Designing a nanobody against a Neisseria DUF3310 protein

The target is a DUF3310 domain-containing protein from Neisseria, possibly just one domain of it. The site is a mostly helical surface where acidic side chains lie beside nonpolar patches.

Target sequence: MKDNINPNHYRAQPVECIEFTQWLNFCLGNAFKYIWRYNQKNGLEDLKKAEWYLQRQISEEPIYSELDDDLWVKGAEQLHECDFNAHQASALLNIWACAFNDTGRELPAALRCVRELIHGYPDDAGGNEK

Starting nanobody: QVQLVETGGGLVQAGGSLRLSCAASGRPISRLAMAWFRQAPGTEREFVALINSDGDTKYADSVKGRFVISRDNDKNMAYLQMNSLKSEDTAIYYCGAGLGNNLDLLSNPLNILYWGQGTQVTVSS

Predicted starting complex, target first:
Amino acid sequence: MKDNINPNHYRAQPVECIEFTQWLNFCLGNAFKYIWRYNQKNGLEDLKKAEWYLQRQISEEPIYSELDDDLWVKGAEQLHECDFNAHQASALLNIWACAFNDTGRELPAALRCVRELIHGYPDDAGGNEK
Amino acid sequence: QVQLVETGGGLVQAGGSLRLSCAASGRPISRLAMAWFRQAPGTEREFVALINSDGDTKYADSVKGRFVISRDNDKNMAYLQMNSLKSEDTAIYYCGAGLGNNLDLLSNPLNILYWGQGTQVTVSS
């Protein structure tokens, strides 16, 4: 049987994205979601949405979630178990780390990782709509 | 917010010893992995040593047997004891902190969340 379906099938992660985003504020949760799924769904468009939400968090400083250290450490260990590329994993880890602090100090690193993913994304003239 | 400040760098003759200290503030380091990286002029930042929250350690091959990483969670400090120093150990040394216990992943600087500003170590012949 011929299979011409999806050259971009990715393995499911050992945890679901909602396990993280349920604890994040709106901007960080959306940025996290778009970085999590970009190579499974809308590619460059998702990365640009993630960049926008990170910039929004930096500029408007919406209130961070109040979370405990056990969740912080467990989430990071779960992220290390996932099959992400290096810049993807680093961006997600920085967003997760920043959600438990009140300064957003990790956000520049997350944004830099997203921009590296955008810069390295293969050109695709047909994919992105405004 | 985690802040890291390195001290203890300086000039030392080959064969000598130095002890670097990393003072952490903002959060207890008890849940963090602590690491040392170094950067010589014209090179990329390279891994030196790592100790995770369970006390497991990893060293770069170039420093094994000469350097010892340690932590003191009560004082919120990490340390790098550097013995038998060589001229090729000359670099800016950076303290780093990350989350999780995976020694291989945490030796990659992309997985380090917090960095100090660095301290210069210069080994003269």

At the start, the binder's CDR1 loop meets target D69, D70, W72 and V73, while CDR3 reaches across target E77, H80 and L93. Residues are numbered sequentially along each chain, not by an antibody scheme. None of these binders has been made or assayed, so all structures and binding effects are predictions.

1. The CDR3 replacement L106F is computed to be strongly unfavorable. Leucine rests against target H80, whereas phenylalanine finds no lasting contact, and binder Y114 loses its hydrogen bond to target N101. The rigid ring probably fits poorly in leucine's place. The starting design remains the parent sequence, the best so far and the base for the next round.

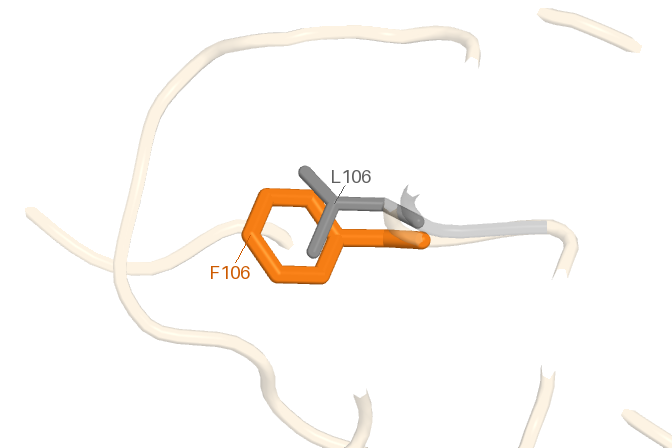
L106F, with the old binder laid onto the new pose and no target residue near enough to draw; close-ups show old side chains in gray, new ones in orange and target residues in blue. Dashes in these pictures mark polar contacts in a single prediction; some don't hold up in repeat predictions, and the text doesn't count them.

2. G100Q, also in CDR3, is expected to hurt badly. Glycine only grazes target E77 and H80, but with glutamine the binder has no reliable placement. The loop may need glycine's small size or backbone freedom, and G100 stays.

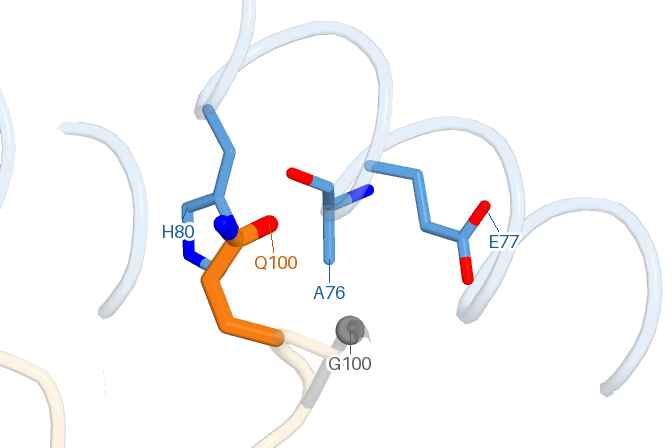
G100Q laid onto the parent's pose, with target A76, E77 and H80.

3. With R27L in CDR1, predicted affinity falls. Arginine forms a salt bridge with target D69, lies against W72, and hydrogen-bonds to the target's N101 and F100 backbone. Leucine offers only nonpolar contact with target W72 and F100. Binder L99 gains a backbone hydrogen bond to target H80, but binder R31 and L32 lose packing. The missing polar interactions are a likely cost, and the parent keeps R27.

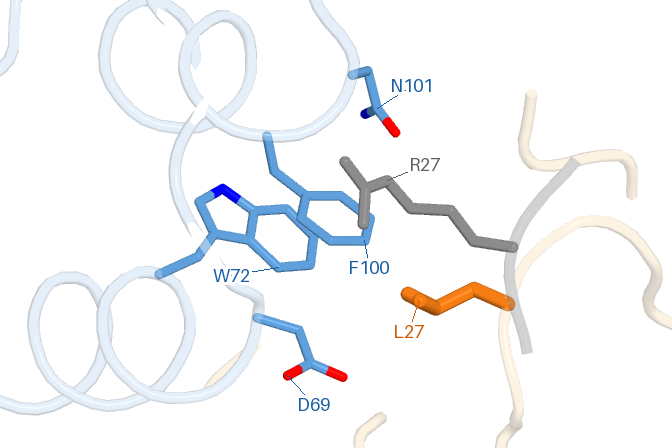
R27L beside target D69, W72, F100 and N101.

4. The predicted effect of N102T in CDR3 is strongly negative. Asparagine just brushes target H80. Threonine hydrogen-bonds to target E77 through both side chain and backbone, and binder N101 adds a backbone bond to the same glutamate. These gains do not explain the result, and the replacement is dropped.

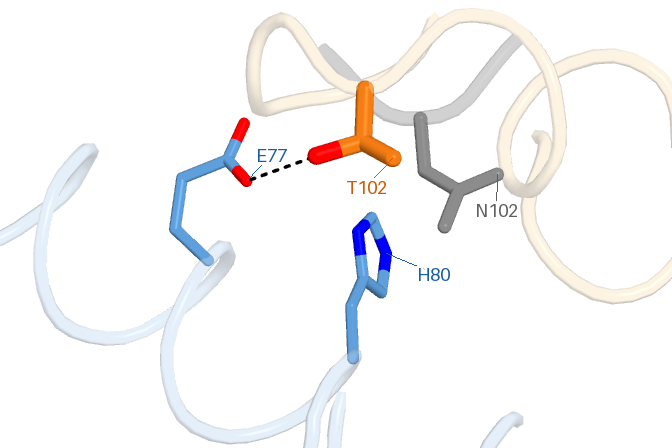
N102T with target E77 and H80.

5. G100D in CDR3 is predicted to be very harmful. Glycine's light contact with target E77 and H80 gives way to an uncertain binding arrangement. Aspartate could repel E77, but neutral glutamine also fares badly, so crowding or backbone strain is the likelier shared cause. Glycine is retained.

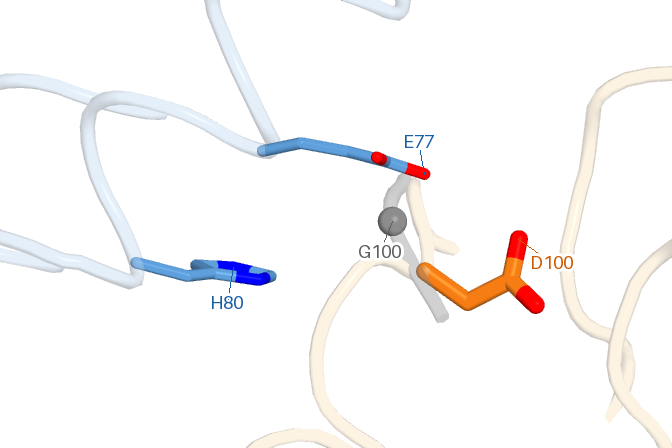
G100D laid onto the parent's pose, near target E77 and H80.

6. R31L+S107R+N111Y, spanning CDR1 and CDR3, is computed to be favorable. Binder position 31 trades a salt bridge with target D70 for packing against D69, while still touching V73. Position 107 makes no stable contact either way. At 111, an asparagine that hardly reaches target L93 becomes a tyrosine lying across target H80, A86, A89 and L93. Other contacts shift, including the loss of binder Y114's hydrogen bond to target E106. Broader nonpolar coverage plausibly helps, though this round cannot divide the credit. All three replacements enter the parent sequence.

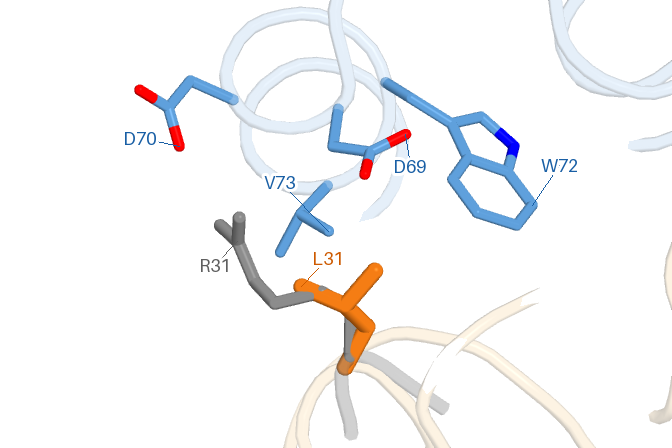
R31L among target D69, D70, W72 and V73.

7. Predicted affinity falls sharply with L99P in CDR3. Leucine sits against target W72 and A76, while the proline variant cannot be placed with confidence. Proline shortens the side chain's reach and constrains the backbone, and either could disturb the loop. L99 stays.

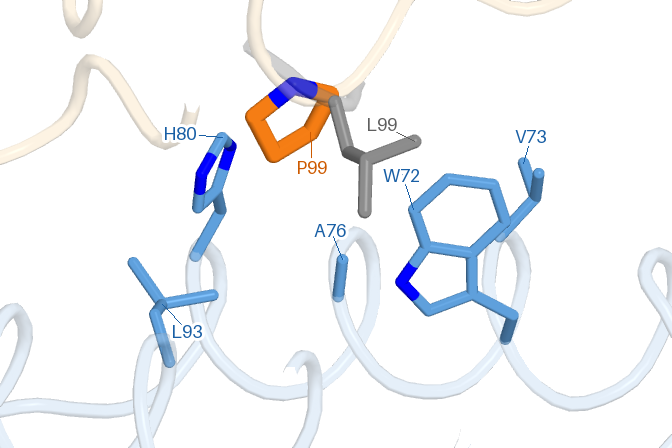
L99P laid onto the parent's pose, with target W72, V73, A76, H80 and L93.

8. L113A in CDR3 is expected to help. Leucine contacts target L93 and N94, whereas alanine only skims N94. Elsewhere, binder L31 picks up target W72, binder L99 reaches target A97, and binder Q1 meets target R105, although binder V2, Y111 and Y114 give up some contact. A smaller side chain may let the loops settle more comfortably. A113 is carried forward.

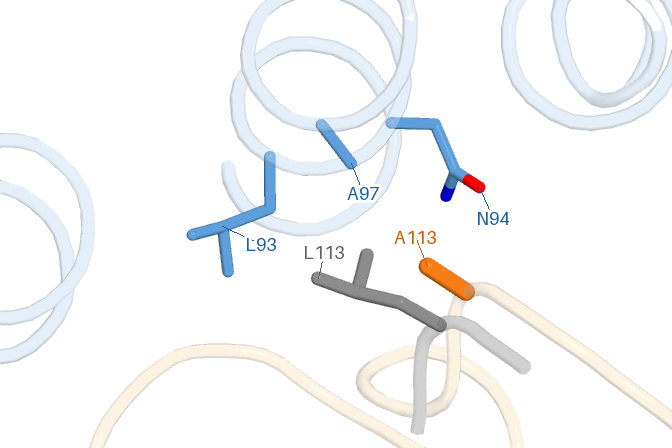
L113A with target L93, N94 and A97.

9. For L105Q in CDR3, the predicted effect is large and negative. Leucine leans on target H80, and with glutamine no dependable complex emerges. The histidine ring seems to suit a nonpolar neighbor here better than an amide, so L105 remains.

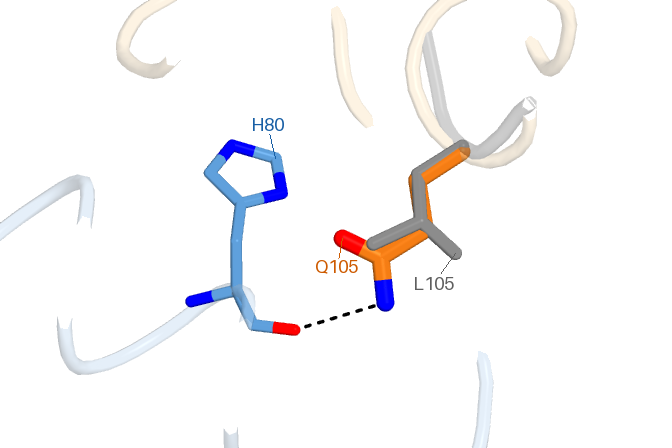
L105Q next to target H80.

10. L31K in CDR1 is computed to be highly unfavorable. Leucine covers target D69, W72 and V73. Lysine keeps only V73 of these and forms a salt bridge with target D70, much like the original arginine. Packing here appears to be worth more than a charge pair, which must compete with water. The parent keeps L31.

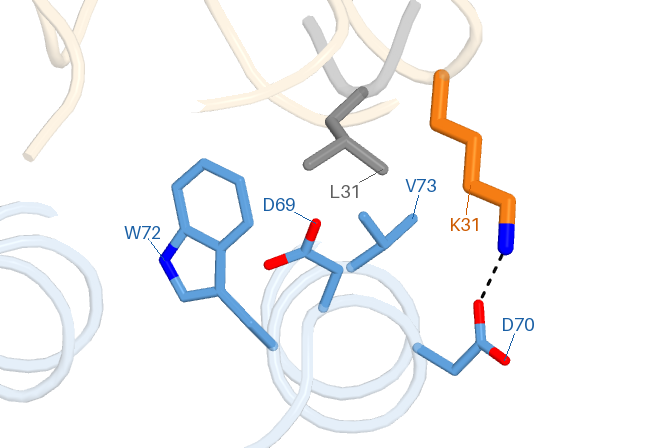
L31K with target D69, D70, W72 and V73.

11. Together, the CDR3 replacements L99S+N101Q+L105I are predicted to be very harmful. In the parent, L99 touches target W72, A76 and A97 and bonds through its backbone to target H80. Binder N101 hydrogen-bonds to target E77, and binder L105 rests on H80. The variant has no trustworthy pose and is set aside. Losing L99's nonpolar bulk is one possible cause, but the three effects cannot be separated.

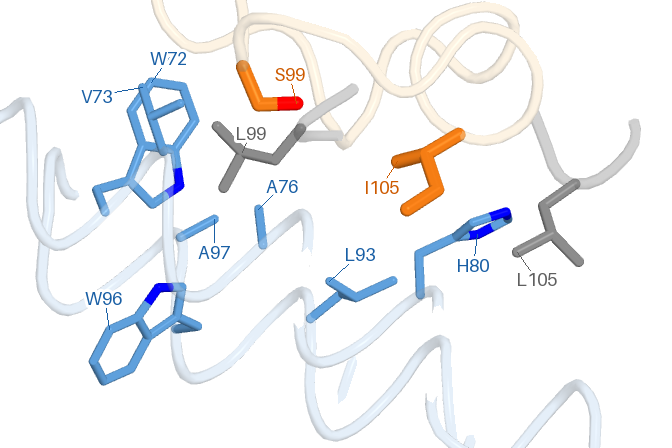
L99S and L105I with target W72, V73, A76, H80, L93, W96 and A97.

12. L31Y in CDR1 is expected to hurt considerably. Leucine's fit against target D69, W72 and V73 is replaced by an ill-defined interface. Tyrosine may be too bulky, and alongside lysine it suggests a preference for a compact nonpolar side chain. Leucine stays.

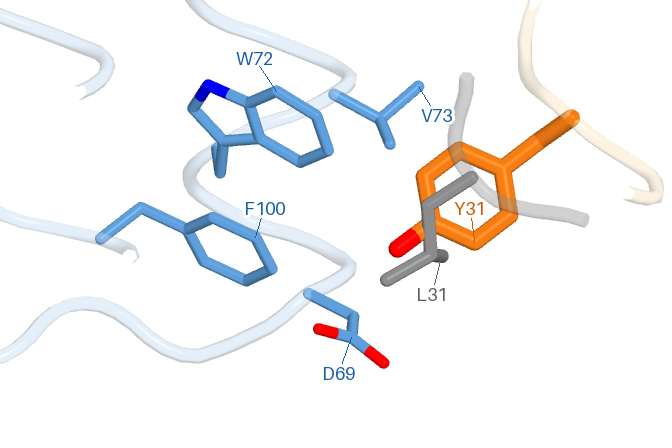
L31Y with target D69, W72, V73 and F100.

13. With R27Y+L99V+Y114V, across CDR1 and CDR3, predicted affinity falls steeply. The combination removes the charge paired with target D69, shortens the leucine against target W72, A76 and A97, and takes away the ring resting on target E106. No convincing placement results, and no single replacement can be blamed. The parent sequence is unchanged.

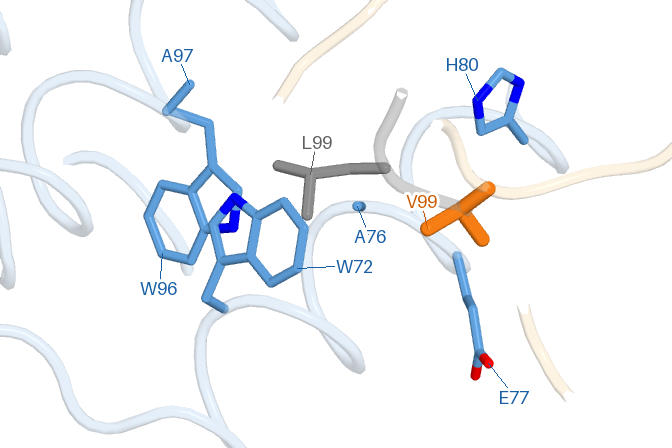
L99V with target W72, A76, E77, H80, W96 and A97.

14. Predicted affinity rises with S53R in CDR2. Serine has no consistent partner, but arginine lies along target V73 and forms a salt bridge with target E77. Binder N101 also gains a backbone hydrogen bond to target H80. Arginine's length and charge seem well matched to a nonpolar residue beside an acidic one. R53 joins the parent sequence.

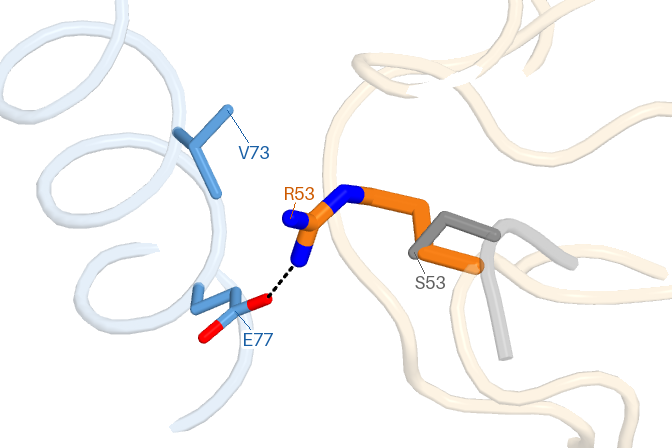
S53R with target V73 and E77.

15. R53Y, at the same CDR2 position, is computed to be strongly unfavorable. Arginine's contacts with target V73 and E77 disappear, and tyrosine makes no stable ones. Binder R27 also loses packing against target W72, as does binder N101 against E77. Size alone apparently cannot substitute for a flexible, positively charged chain, so R53 is kept.

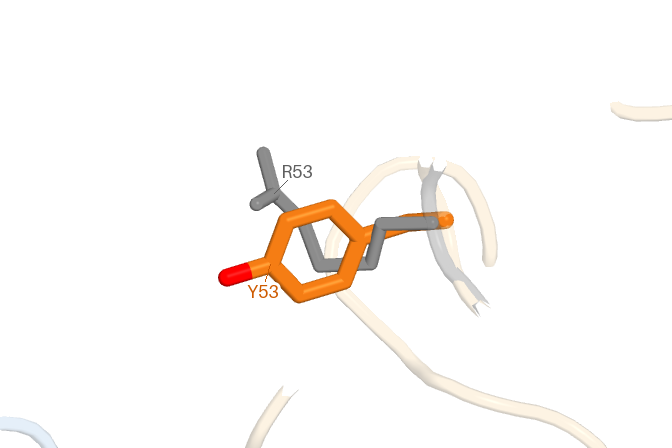
R53Y, with the old binder laid onto the new pose and no target residue near enough to draw.

16. Y111G in CDR3 is predicted to be severely harmful. Tyrosine covers target A86, A89 and L93, and without it the binder's position becomes uncertain. Glycine removes that packing and may also loosen the loop. This supports a role for Y111, which stays, without proving that it drives the gain in round 6.

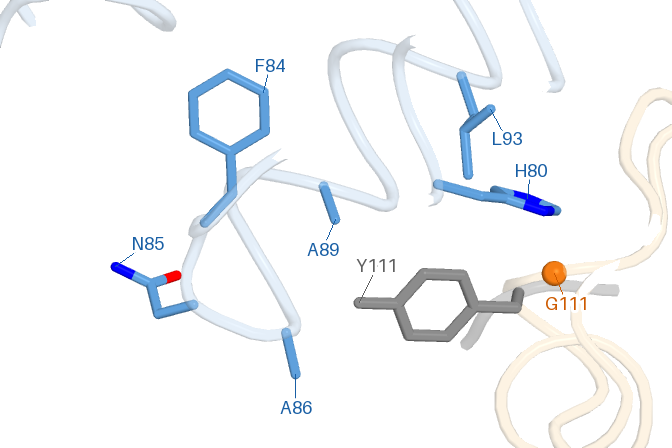
Y111G with target H80, F84, N85, A86, A89 and L93.

The best design is the parent sequence from round 14, carrying R31L+S53R+S107R+N111Y+L113A. It is predicted to be far better than the start, and its interface is modelled with confidence.

Final nanobody: QVQLVETGGGLVQAGGSLRLSCAASGRPISLLAMAWFRQAPGTEREFVALINRDGDTKYADSVKGRFVISRDNDKNMAYLQMNSLKSEDTAIYYCGAGLGNNLDLLRNPLYIAYWGQGTQVTVSS

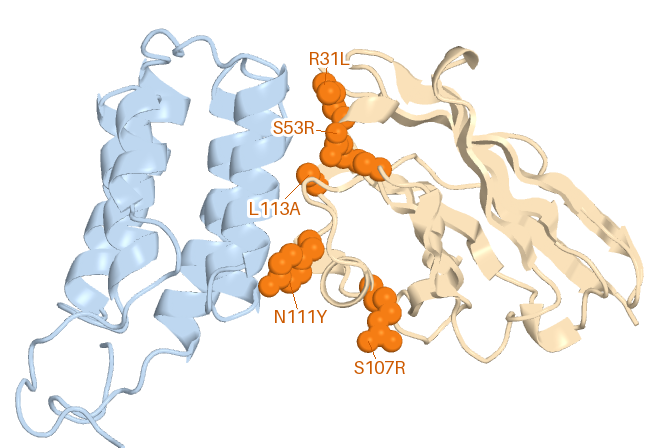
The final complex, with the target in pale blue, the binder in pale orange and side chains that differ from the start as orange spheres.

The predictions favor nonpolar packing supported by well-placed positive charges. Binder R27 and R53 pair with target D69 and E77, respectively. Leucines at binder positions 31 and 99 cover the patch around target W72, those at 105 and 106 meet target H80, and binder Y111 spans target A86, A89 and L93. Binder L110 and Y114 also make contact, though neither is varied alone. Small residues are preferred at binder positions 100 (glycine) and 113 (alanine), while R107 has no clear role.

The same predictions argue against enlarging binder G100, putting aromatic rings at 31, 53 or 106, placing proline at 99 or glutamine at 105, or removing the charge at 27 or the ring at 111. A new polar contact is not enough by itself: binder K31 gains a salt bridge and T102 gains hydrogen bonds, yet both are expected to hurt substantially.